Scientist: The target is UDP-N-acetylmuramate--L-alanine ligase from Frankliniella fusca: MYRLLLVVLALAATVYSARVDYDYADVLHRVEVCLQPLPTEWGSFAQPRKEALKDAEYKIRYGFAKEKIIEVIDERMAIYPYAIDGTMRATVDKCLNASLP

The starting antibody Fv is: VH: DVQLQESGPSLVKPSQTLSLTCSVTGDTSSIPYWSWIRKFPGNRLEYMGYVDLDGNARYNPSLKSRISITRDTSKNQYYLDLNSVTTEDTATYYCANSTFAYWGQGTLVTVSA VL: DIVLTQSPATLSVTPGNSVSLSCRASQSILRFLHWYQQKSHESPRLLIKFAKRLESGIPSRFSGSGSGTDFTLSINSVETEDFGMYFCQQIFDFPFTFGGGTKLEIK

Predicted structure:
């Protein structure tokens, strides 16, 4: 049972990755561009741009809709209220809404 | 799981400094900042400010230079100091984590002569 | 500061009926809005984050909607444990202001 489940999950991940690779690279690049306003580092404890990109990458890899991609980026931005103000959040969201398919 | 508990005096005289402690237990390793919030009589909530993992703080401008939020990493404690208090500072004071998913039980502080 | 206006101030409902609570922002806050419940002698309880996302452990009869300036908290089939205060909070820009609250009470 458990070993069969692991094989099924591995096969699904392989097929999913192969199916998404073209769209994955394009969408990830568009997200990366829109995240440029975010700081690369904040204090000794955070990398907001890299963290937001990683959250988005997961959603893109598994074929989530644009709205879910924006949602996880918004959530990441909200945990750094000193580093990321409302103007910066609005700039990122505007870019994402215009750029993502 | 994370638990927060506020402690400090329940009665403070006008012009004195109100000093509160937030004691935190549980896994805090991924929490980037800690907030103080207060609730006035009449159910009005005010966000007071926060302190981050590096000890940097940001304060609501409504409190100007009266407020200080600090931390002691060795004790996992976060402190609120509000100086020059008046009766208008009478409120229940809360600490909360960065996502506002965890709050302390709150502590009522009365400012009275 | 961003002002959040909640309406109505008080809402009376018979258990089993559904209700909607309003929160309106003085400027666009996108989806950066949280909803809280606070019962007597308790701390605030996060219900909905980012306008629409149900917090873990919150019953599915609670839901949130809206973006920009107009937000709604909905409670399907109100239960007796749902009576109390409800607050919205914006987390768009510092300081992270709260609405004035809506009291949900038994009719």
């Amino acid at each position: 049972m458990y070993r069969l489940l692991l094989v099924v999950l591995a096969l699904a991940a392989t097929v999913y990755s192969a199916r998404v690779d073209y769209d994955y690279a394009d969408v990830l690049h568009r997200v990366e561009v829109c995240l440029q306003p975010l700081p690369t580092e904040w204090g000794s404890f955070a990398q907001p741009r890299k963290e937001a990109l990683k959250d988005a990458e997961y959603k893109i890899r598994y074929g989530f809709a644009k709205e879910k991609i924006i949602e996880v980026i918004d959530e990441r931005m909200a945990i750094y209220p000193y580093a990321i103000d409302g103007t910066m959040r609005a700039t990122v969201d505007k870019c994402l809404n215009a750029s993502l398919p | 799981d994370v638990q927060l508990q506020e402690s400090g005096p329940s009665l403070v005289k006008p012009s004195q400094t109100l000093s509160l402690t937030c004691s935190v237990t549980g896994d805090t390793s991924s929490i980037p900042y800690w907030s103080w919030i207060r609730k006035f009589p009449g159910n009005r909530l005010e966000y007071m400010g926060y302190v981050d993992l590096d000890g940097n703080a940001r304060y609501n401008p409504s409190l100007k230079s009266r407020i200080s939020i600090t931390r002691d990493t060795s004790k996992n404690q976060y402190y609120l100091d509000l100086n020059s208090v008046t009766t208008e500072d009478t409120a229940t004071y809360y600490c909360a984590n960065s996502t506002f998913a965890y709050w302390g039980q709150g502590t009522l502080v009365t400012v009275s002569a | 500061d961003i002002v959040l206006t909640q309406s109505p101030a008080t809402l009376s409902v018979t258990p089993g009926n559904s209700v909607s609570l309003s929160c309106r922002a003085s400027q666009s806050i996108l989806r950066f809005l949280h909803w809280y419940q606070q019962k007597s002698h308790e701390s605030p309880r996060l219900l909905i984050k980012f306008a629409k996302r149900l917090e873990s452990g919150i019953p599915s009869r609670f839901s949130g909607s809206g973006s920009g300036t107009d937000f709604t908290l909905s409670i399907n089939s109100v239960e007796t444990e749902d009576f109390g205060m409800y607050f919205c909070q914006q987390i768009f820009d510092f300081p992270f202001t709260f609405g004035g609250g809506t009291k949900l009470e038994i009719k």

Where do they meet?

Colleague: All structures and binding effects here are inferred by computation, not observed. H: and L: mark the binder's heavy and light chains, each numbered sequentially; target residues have no prefix. The heavy chain mainly covers loops around Phe45 and Tyr82. The light chain faces helices bearing Asp74, Glu75, Arg89 and Asp93. Each mutant is compared with its parent, the best design so far.

Scientist: L:Arg31 forms a salt bridge with Asp74. Does L:Arg31 to Ile improve binding?

Colleague: No, predicted binding drops sharply, and no reliable pose emerges. This acidic patch probably needs the positive charge.

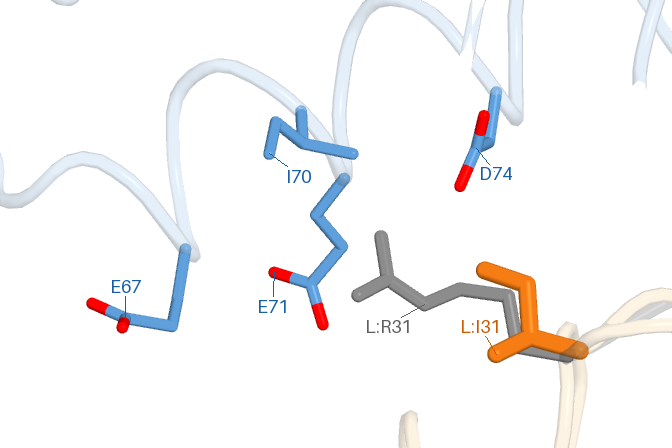
L:Arg31 to Ile near Glu67, Ile70, Glu71 and Asp74, with the old side chain gray, the new orange and target residues blue. Throughout, dashed lines are the polar contacts of just the one model drawn; a bond that most other predictions lack is treated as absent in the text.

Scientist: L:Phe32 rests against Asp74, Ala78 and Arg89. Does L:Phe32 to Tyr do anything?

Colleague: Yes, it strengthens predicted binding and is carried forward. Tyrosine still touches Asp74 and Arg89 and adds a hydrogen bond to Asp74, the likely source of the gain.

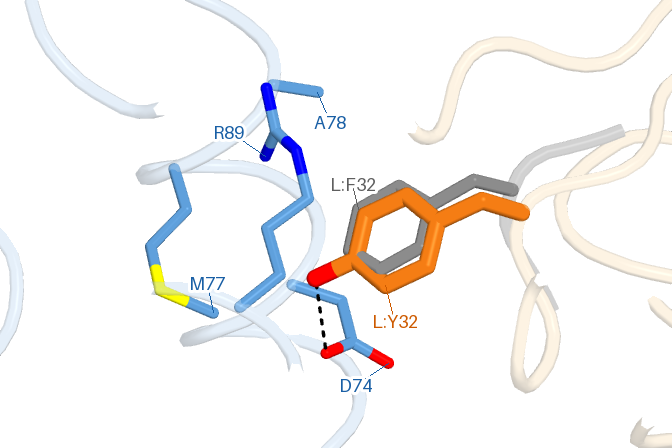
L:Phe32 to Tyr, with Asp74, Met77, Ala78 and Arg89.

Scientist: L:Phe92 touches Gly86 and Arg89, and its backbone hydrogen-bonds to Arg89. Does the L:Phe92 to Pro mutant hold on more tightly?

Colleague: Seemingly not; its modelled grip loosens greatly, and its placement is uncertain. Proline removes the aromatic ring and may distort the loop.

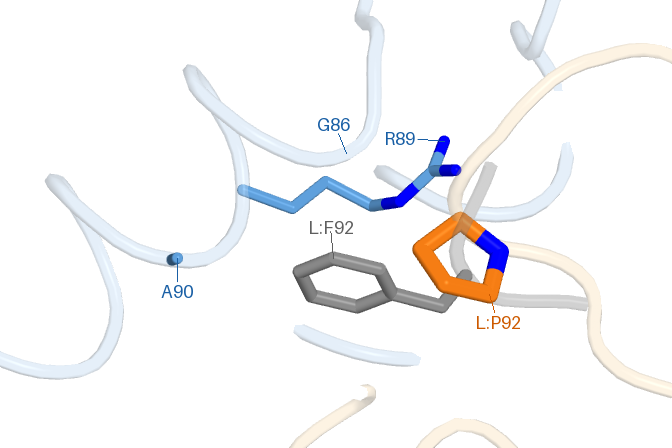
L:Phe92 to Pro, with Gly86, Arg89 and Ala90.

Scientist: L:Leu30 contacts Arg89 and Asp93, while L:Phe50 covers Asp74, Glu75 and Ala78. What's the effect of L:Leu30 to Gln plus L:Phe50 to Gln?

Colleague: Strongly negative, by prediction. L:Gln30 meets Ala90, L:Gln50 only grazes Asp74 and Ala78, and some heavy-chain contacts disappear. Lost hydrophobic packing is plausible, though neither substitution can be blamed alone.

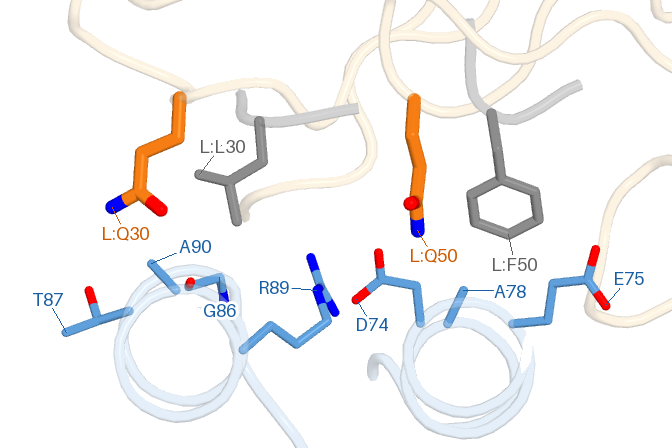
L:Leu30 to Gln and L:Phe50 to Gln, with Asp74, Ala78, Arg89 and Ala90.

Scientist: L:Arg53 makes salt bridges with Glu71 and Glu75. Weaker or stronger with L:Arg53 to Phe?

Colleague: Weaker, as computed. The ring touches Glu71, but that apparently cannot replace the charge pairing.

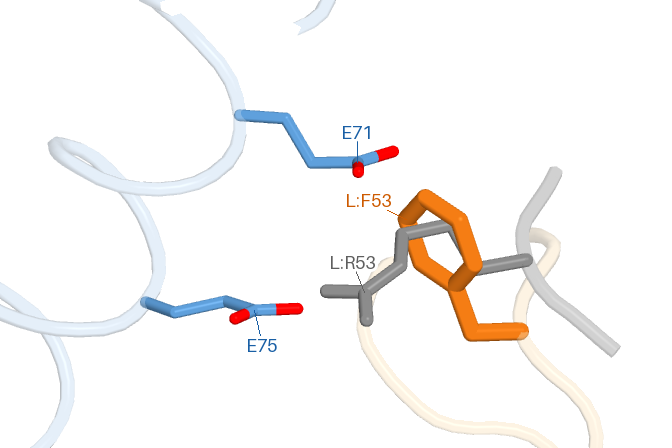
L:Arg53 to Phe, with Glu71 and Glu75.

Scientist: In the parent, H:Pro32 touches Ile79, and L:Ile29 has no consistent target contact. Does H:Pro32 to Tyr with L:Ile29 to Val improve binding?

Colleague: Yes, predicted binding goes up, and both are kept. H:Tyr32 reaches Phe45, Ile79 and Tyr80, L:Val29 stays off the target, and L:Lys49 gains a salt bridge to Glu75. The larger ring may help, but its contribution isn't isolated.

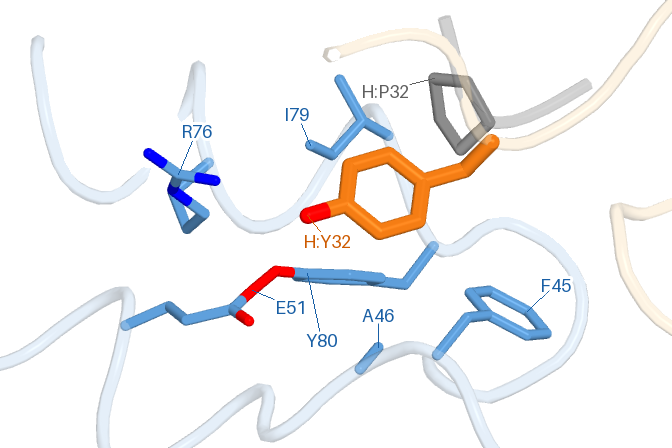
H:Pro32 to Tyr, with Phe45, Ile79 and Tyr80.

Scientist: Does L:Phe92 to Asn, replacing the ring against Gly86 and Arg89, change anything?

Colleague: Yes, it weakens predicted binding. Asparagine keeps the backbone hydrogen bond to Arg89 and bonds through its side chain too, but this seemingly doesn't repay the lost packing. Heavy-chain contacts with Phe45 and Tyr80 also slip.

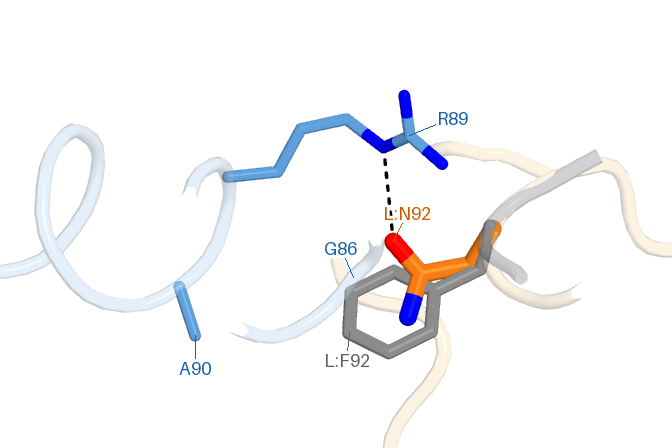
L:Phe92 to Asn, with Gly86, Arg89 and Ala90.

Scientist: L:Arg31 now pairs with Asp74 and Asp93, and L:Phe50 lies on Asp74, Glu75 and Ala78. Does L:Arg31 to Tyr plus L:Phe50 to Tyr tighten the hold?

Colleague: Seemingly not; the computed grip is far looser, with no dependable pose. Losing arginine's charge would fit the earlier isoleucine result, though L:Tyr50 may contribute.

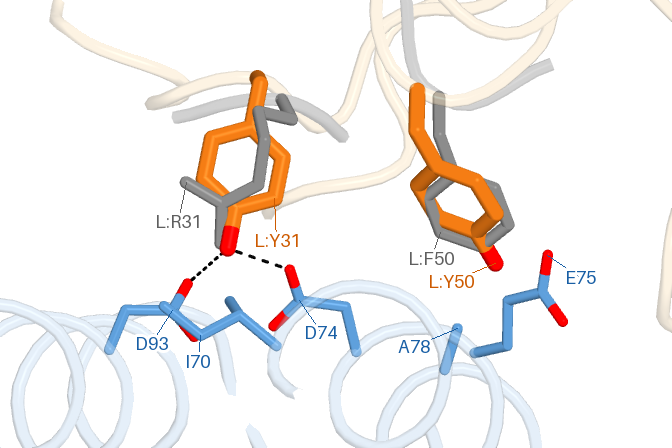
L:Arg31 to Tyr and L:Phe50 to Tyr, with Asp74, Glu75, Ala78 and Asp93.

Scientist: What's the effect of L:Phe92 to Gly, removing the side chain beside Gly86 and Arg89?

Colleague: Very negative, in the prediction. Glycine hardly reaches either, while L:Leu30 shifts from Arg89 and Asp93 to Ala90. The ring probably supports its neighbours' packing too.

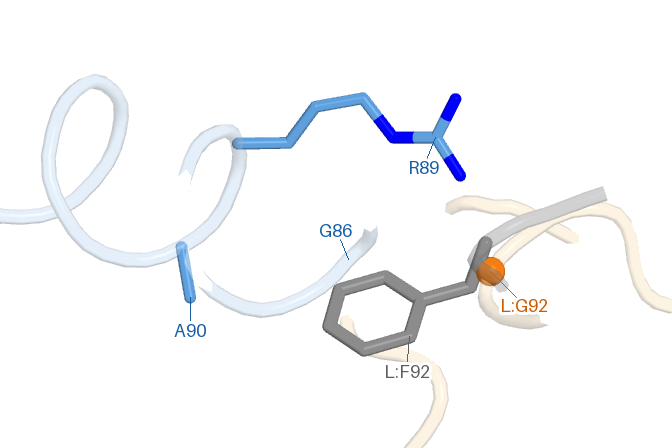
L:Phe92 to Gly, with Gly86, Arg89 and Ala90.

Scientist: L:Tyr32 hydrogen-bonds to Asp74 and leans on Arg89. Weaker or stronger with L:Tyr32 to Arg?

Colleague: Much weaker by prediction, without a trustworthy pose. Arginine might suit Asp74, but it sacrifices the ring and may repel Arg89.

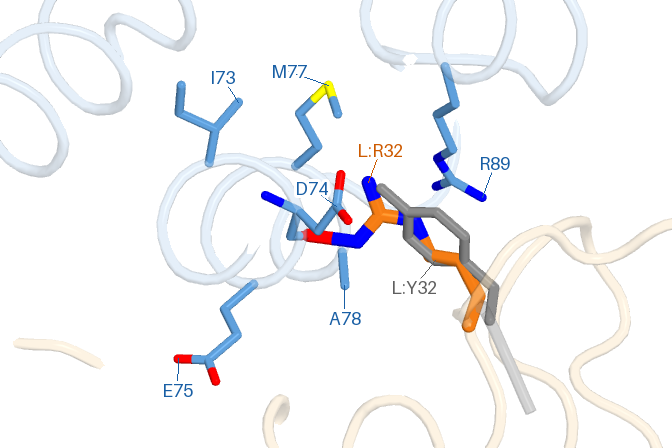
L:Tyr32 to Arg, with Asp74, Ala78 and Arg89.

Scientist: L:Phe96 touches Pro81. Does L:Phe96 to Val make it bind better?

Colleague: No, predicted binding stays about the same, so the parent stays. Valine makes no lasting target contact, suggesting that this ring's contact with Pro81 matters little.

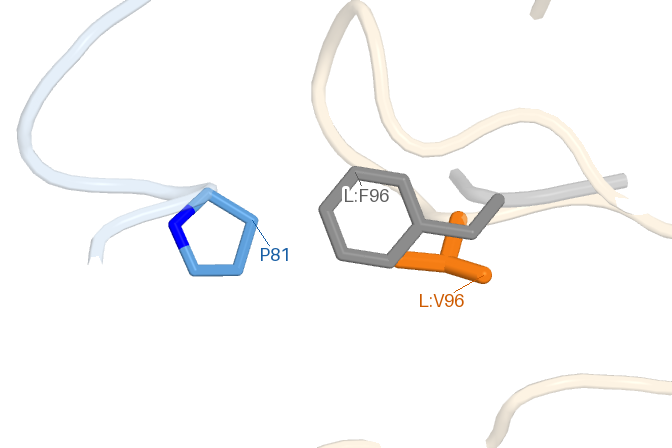
L:Phe96 to Val, with Pro81.

Scientist: Does L:Phe92 to His, swapping the ring on Gly86 and Arg89, do anything?

Colleague: Yes, it greatly weakens modelled binding. Histidine touches Gly86 and its backbone hydrogen-bonds to both residues, but packing against Arg89 goes, and L:Leu30 shifts again. A smaller, polar ring seems a poor substitute.

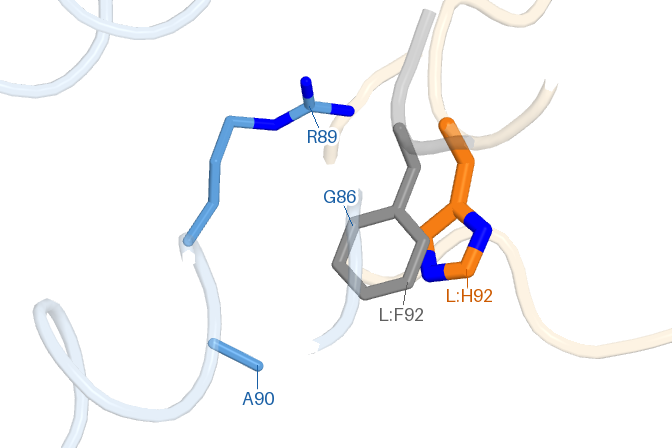
L:Phe92 to His, with Gly86, Arg89 and Ala90.

Scientist: H:Asp52 sits against Phe45 and Tyr82. Does the H:Asp52 to Asn mutant hold more tightly?

Colleague: Seemingly not; its predicted grip loosens. Asparagine touches Trp42 and Phe45, leaving Tyr82. These contacts don't clearly explain the loss.

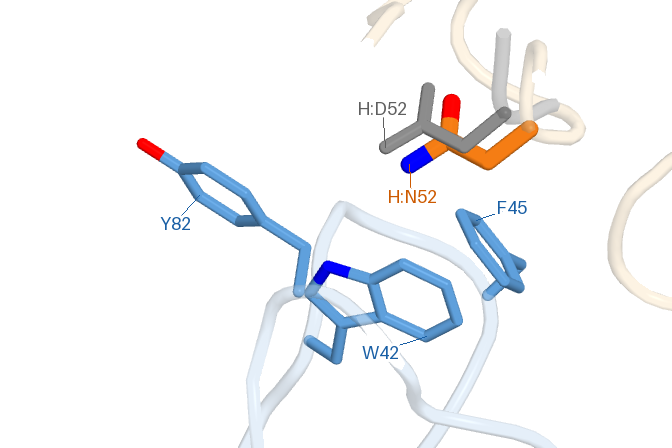
H:Asp52 to Asn, with Trp42, Phe45 and Tyr82.

Scientist: H:Tyr50 contacts Pro81 and Tyr82, hydrogen-bonding to the latter's backbone. H:Asp54 hydrogen-bonds to Ser44 and touches Phe45. What's the effect of H:Tyr50 to Ser plus H:Asp54 to Ile?

Colleague: Negative, as computed. Serine hydrogen-bonds to Tyr82 without the ring's packing, and isoleucine touches Phe45 without bonding to Ser44. Either loss could be responsible.

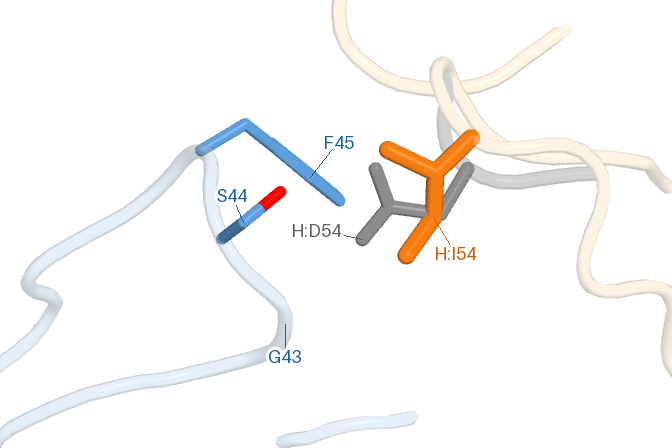
H:Asp54 to Ile, with Gly43, Ser44 and Phe45.

Scientist: Weaker or stronger with H:Asp54 to Glu, lengthening that acid beside Ser44 and Phe45?

Colleague: Stronger, by prediction, and it becomes the parent. Glutamate keeps the hydrogen bonds to Ser44 and lies along Trp42, Gly43 and Ser44. Its reach apparently outweighs lost Phe45 contacts and the lost L:Lys49 salt bridge.

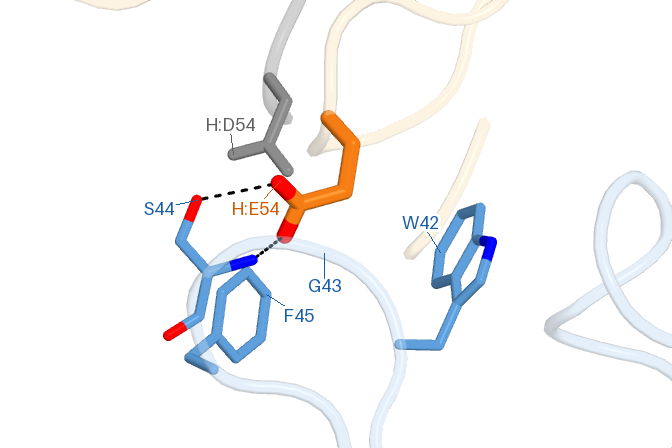
H:Asp54 to Glu, with Trp42, Gly43, Ser44 and Phe45.

Scientist: H:Tyr32 now touches just Ile79. Does H:Tyr32 to Asp improve binding?

Colleague: No, it is expected to bind worse. Aspartate finds no stable contact, probably being too short and polar for Ile79.

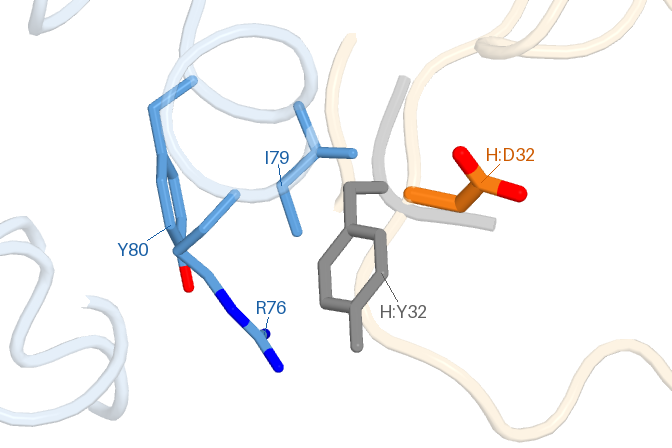
H:Tyr32 to Asp, with Arg76, Ile79 and Tyr80.

Scientist: H:Asn56 touches Tyr82, and L:Tyr32 engages Asp74 and Arg89. Does H:Asn56 to Lys with L:Tyr32 to Met do anything?

Colleague: Yes, it weakens predicted binding severely. Lysine still touches Tyr82, while methionine contacts Asp74, Ala78 and Arg89 without the hydrogen bond to Asp74. That loss may matter, but the substitutions' effects can't be separated.

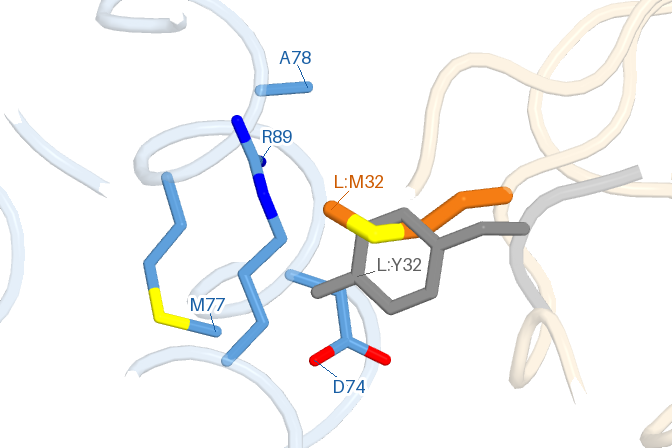
L:Tyr32 to Met, with Asp74, Met77, Ala78 and Arg89.

Scientist: Which design comes out best?

Colleague: The one combining L:Phe32 to Tyr, H:Pro32 to Tyr, L:Ile29 to Val and H:Asp54 to Glu. It is predicted to bind far better than the start, with a confidently modelled interface: VH: DVQLQESGPSLVKPSQTLSLTCSVTGDTSSIYYWSWIRKFPGNRLEYMGYVDLEGNARYNPSLKSRISITRDTSKNQYYLDLNSVTTEDTATYYCANSTFAYWGQGTLVTVSA VL: DIVLTQSPATLSVTPGNSVSLSCRASQSVLRYLHWYQQKSHESPRLLIKFAKRLESGIPSRFSGSGSGTDFTLSINSVETEDFGMYFCQQIFDFPFTFGGGTKLEIK

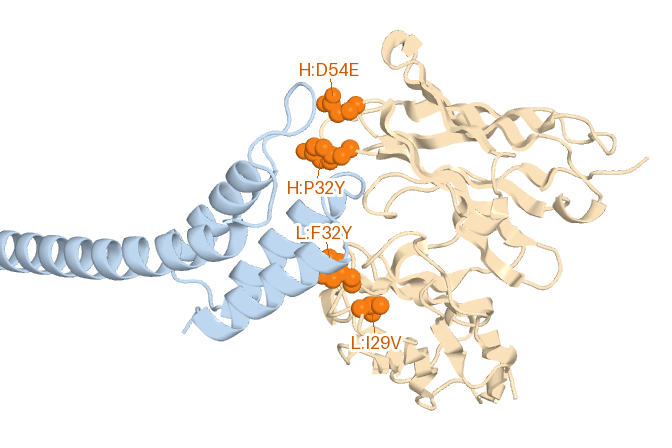
The final complex, with the target pale blue, the binder pale orange and side chains that differ from the start as orange spheres.

Scientist: So what does this target want from a binder?

Colleague: On the helices, the predictions favor positive charge at L:Arg31 and L:Arg53, facing Asp74, Asp93, Glu71 and Glu75. They favor L:Tyr32, whose ring meets Arg89 while its hydroxyl can bond to Asp74, and a hydrophobic ring at L:Phe92. Nonpolar packing at L:Leu30 and L:Phe50 also looks useful, though that evidence comes from paired substitutions.

On the heavy chain, they favor the longer acid H:Glu54 beside Ser44, aspartate over asparagine at H:Asp52, and probably the rings of H:Tyr32 on Ile79 and H:Tyr50 on Pro81 and Tyr82. L:Phe96 tolerates valine. They argue against removing the arginines' salt bridges, putting a positive charge in place of L:Tyr32, or trading the other packing rings for small or polar side chains, even when new hydrogen bonds appear.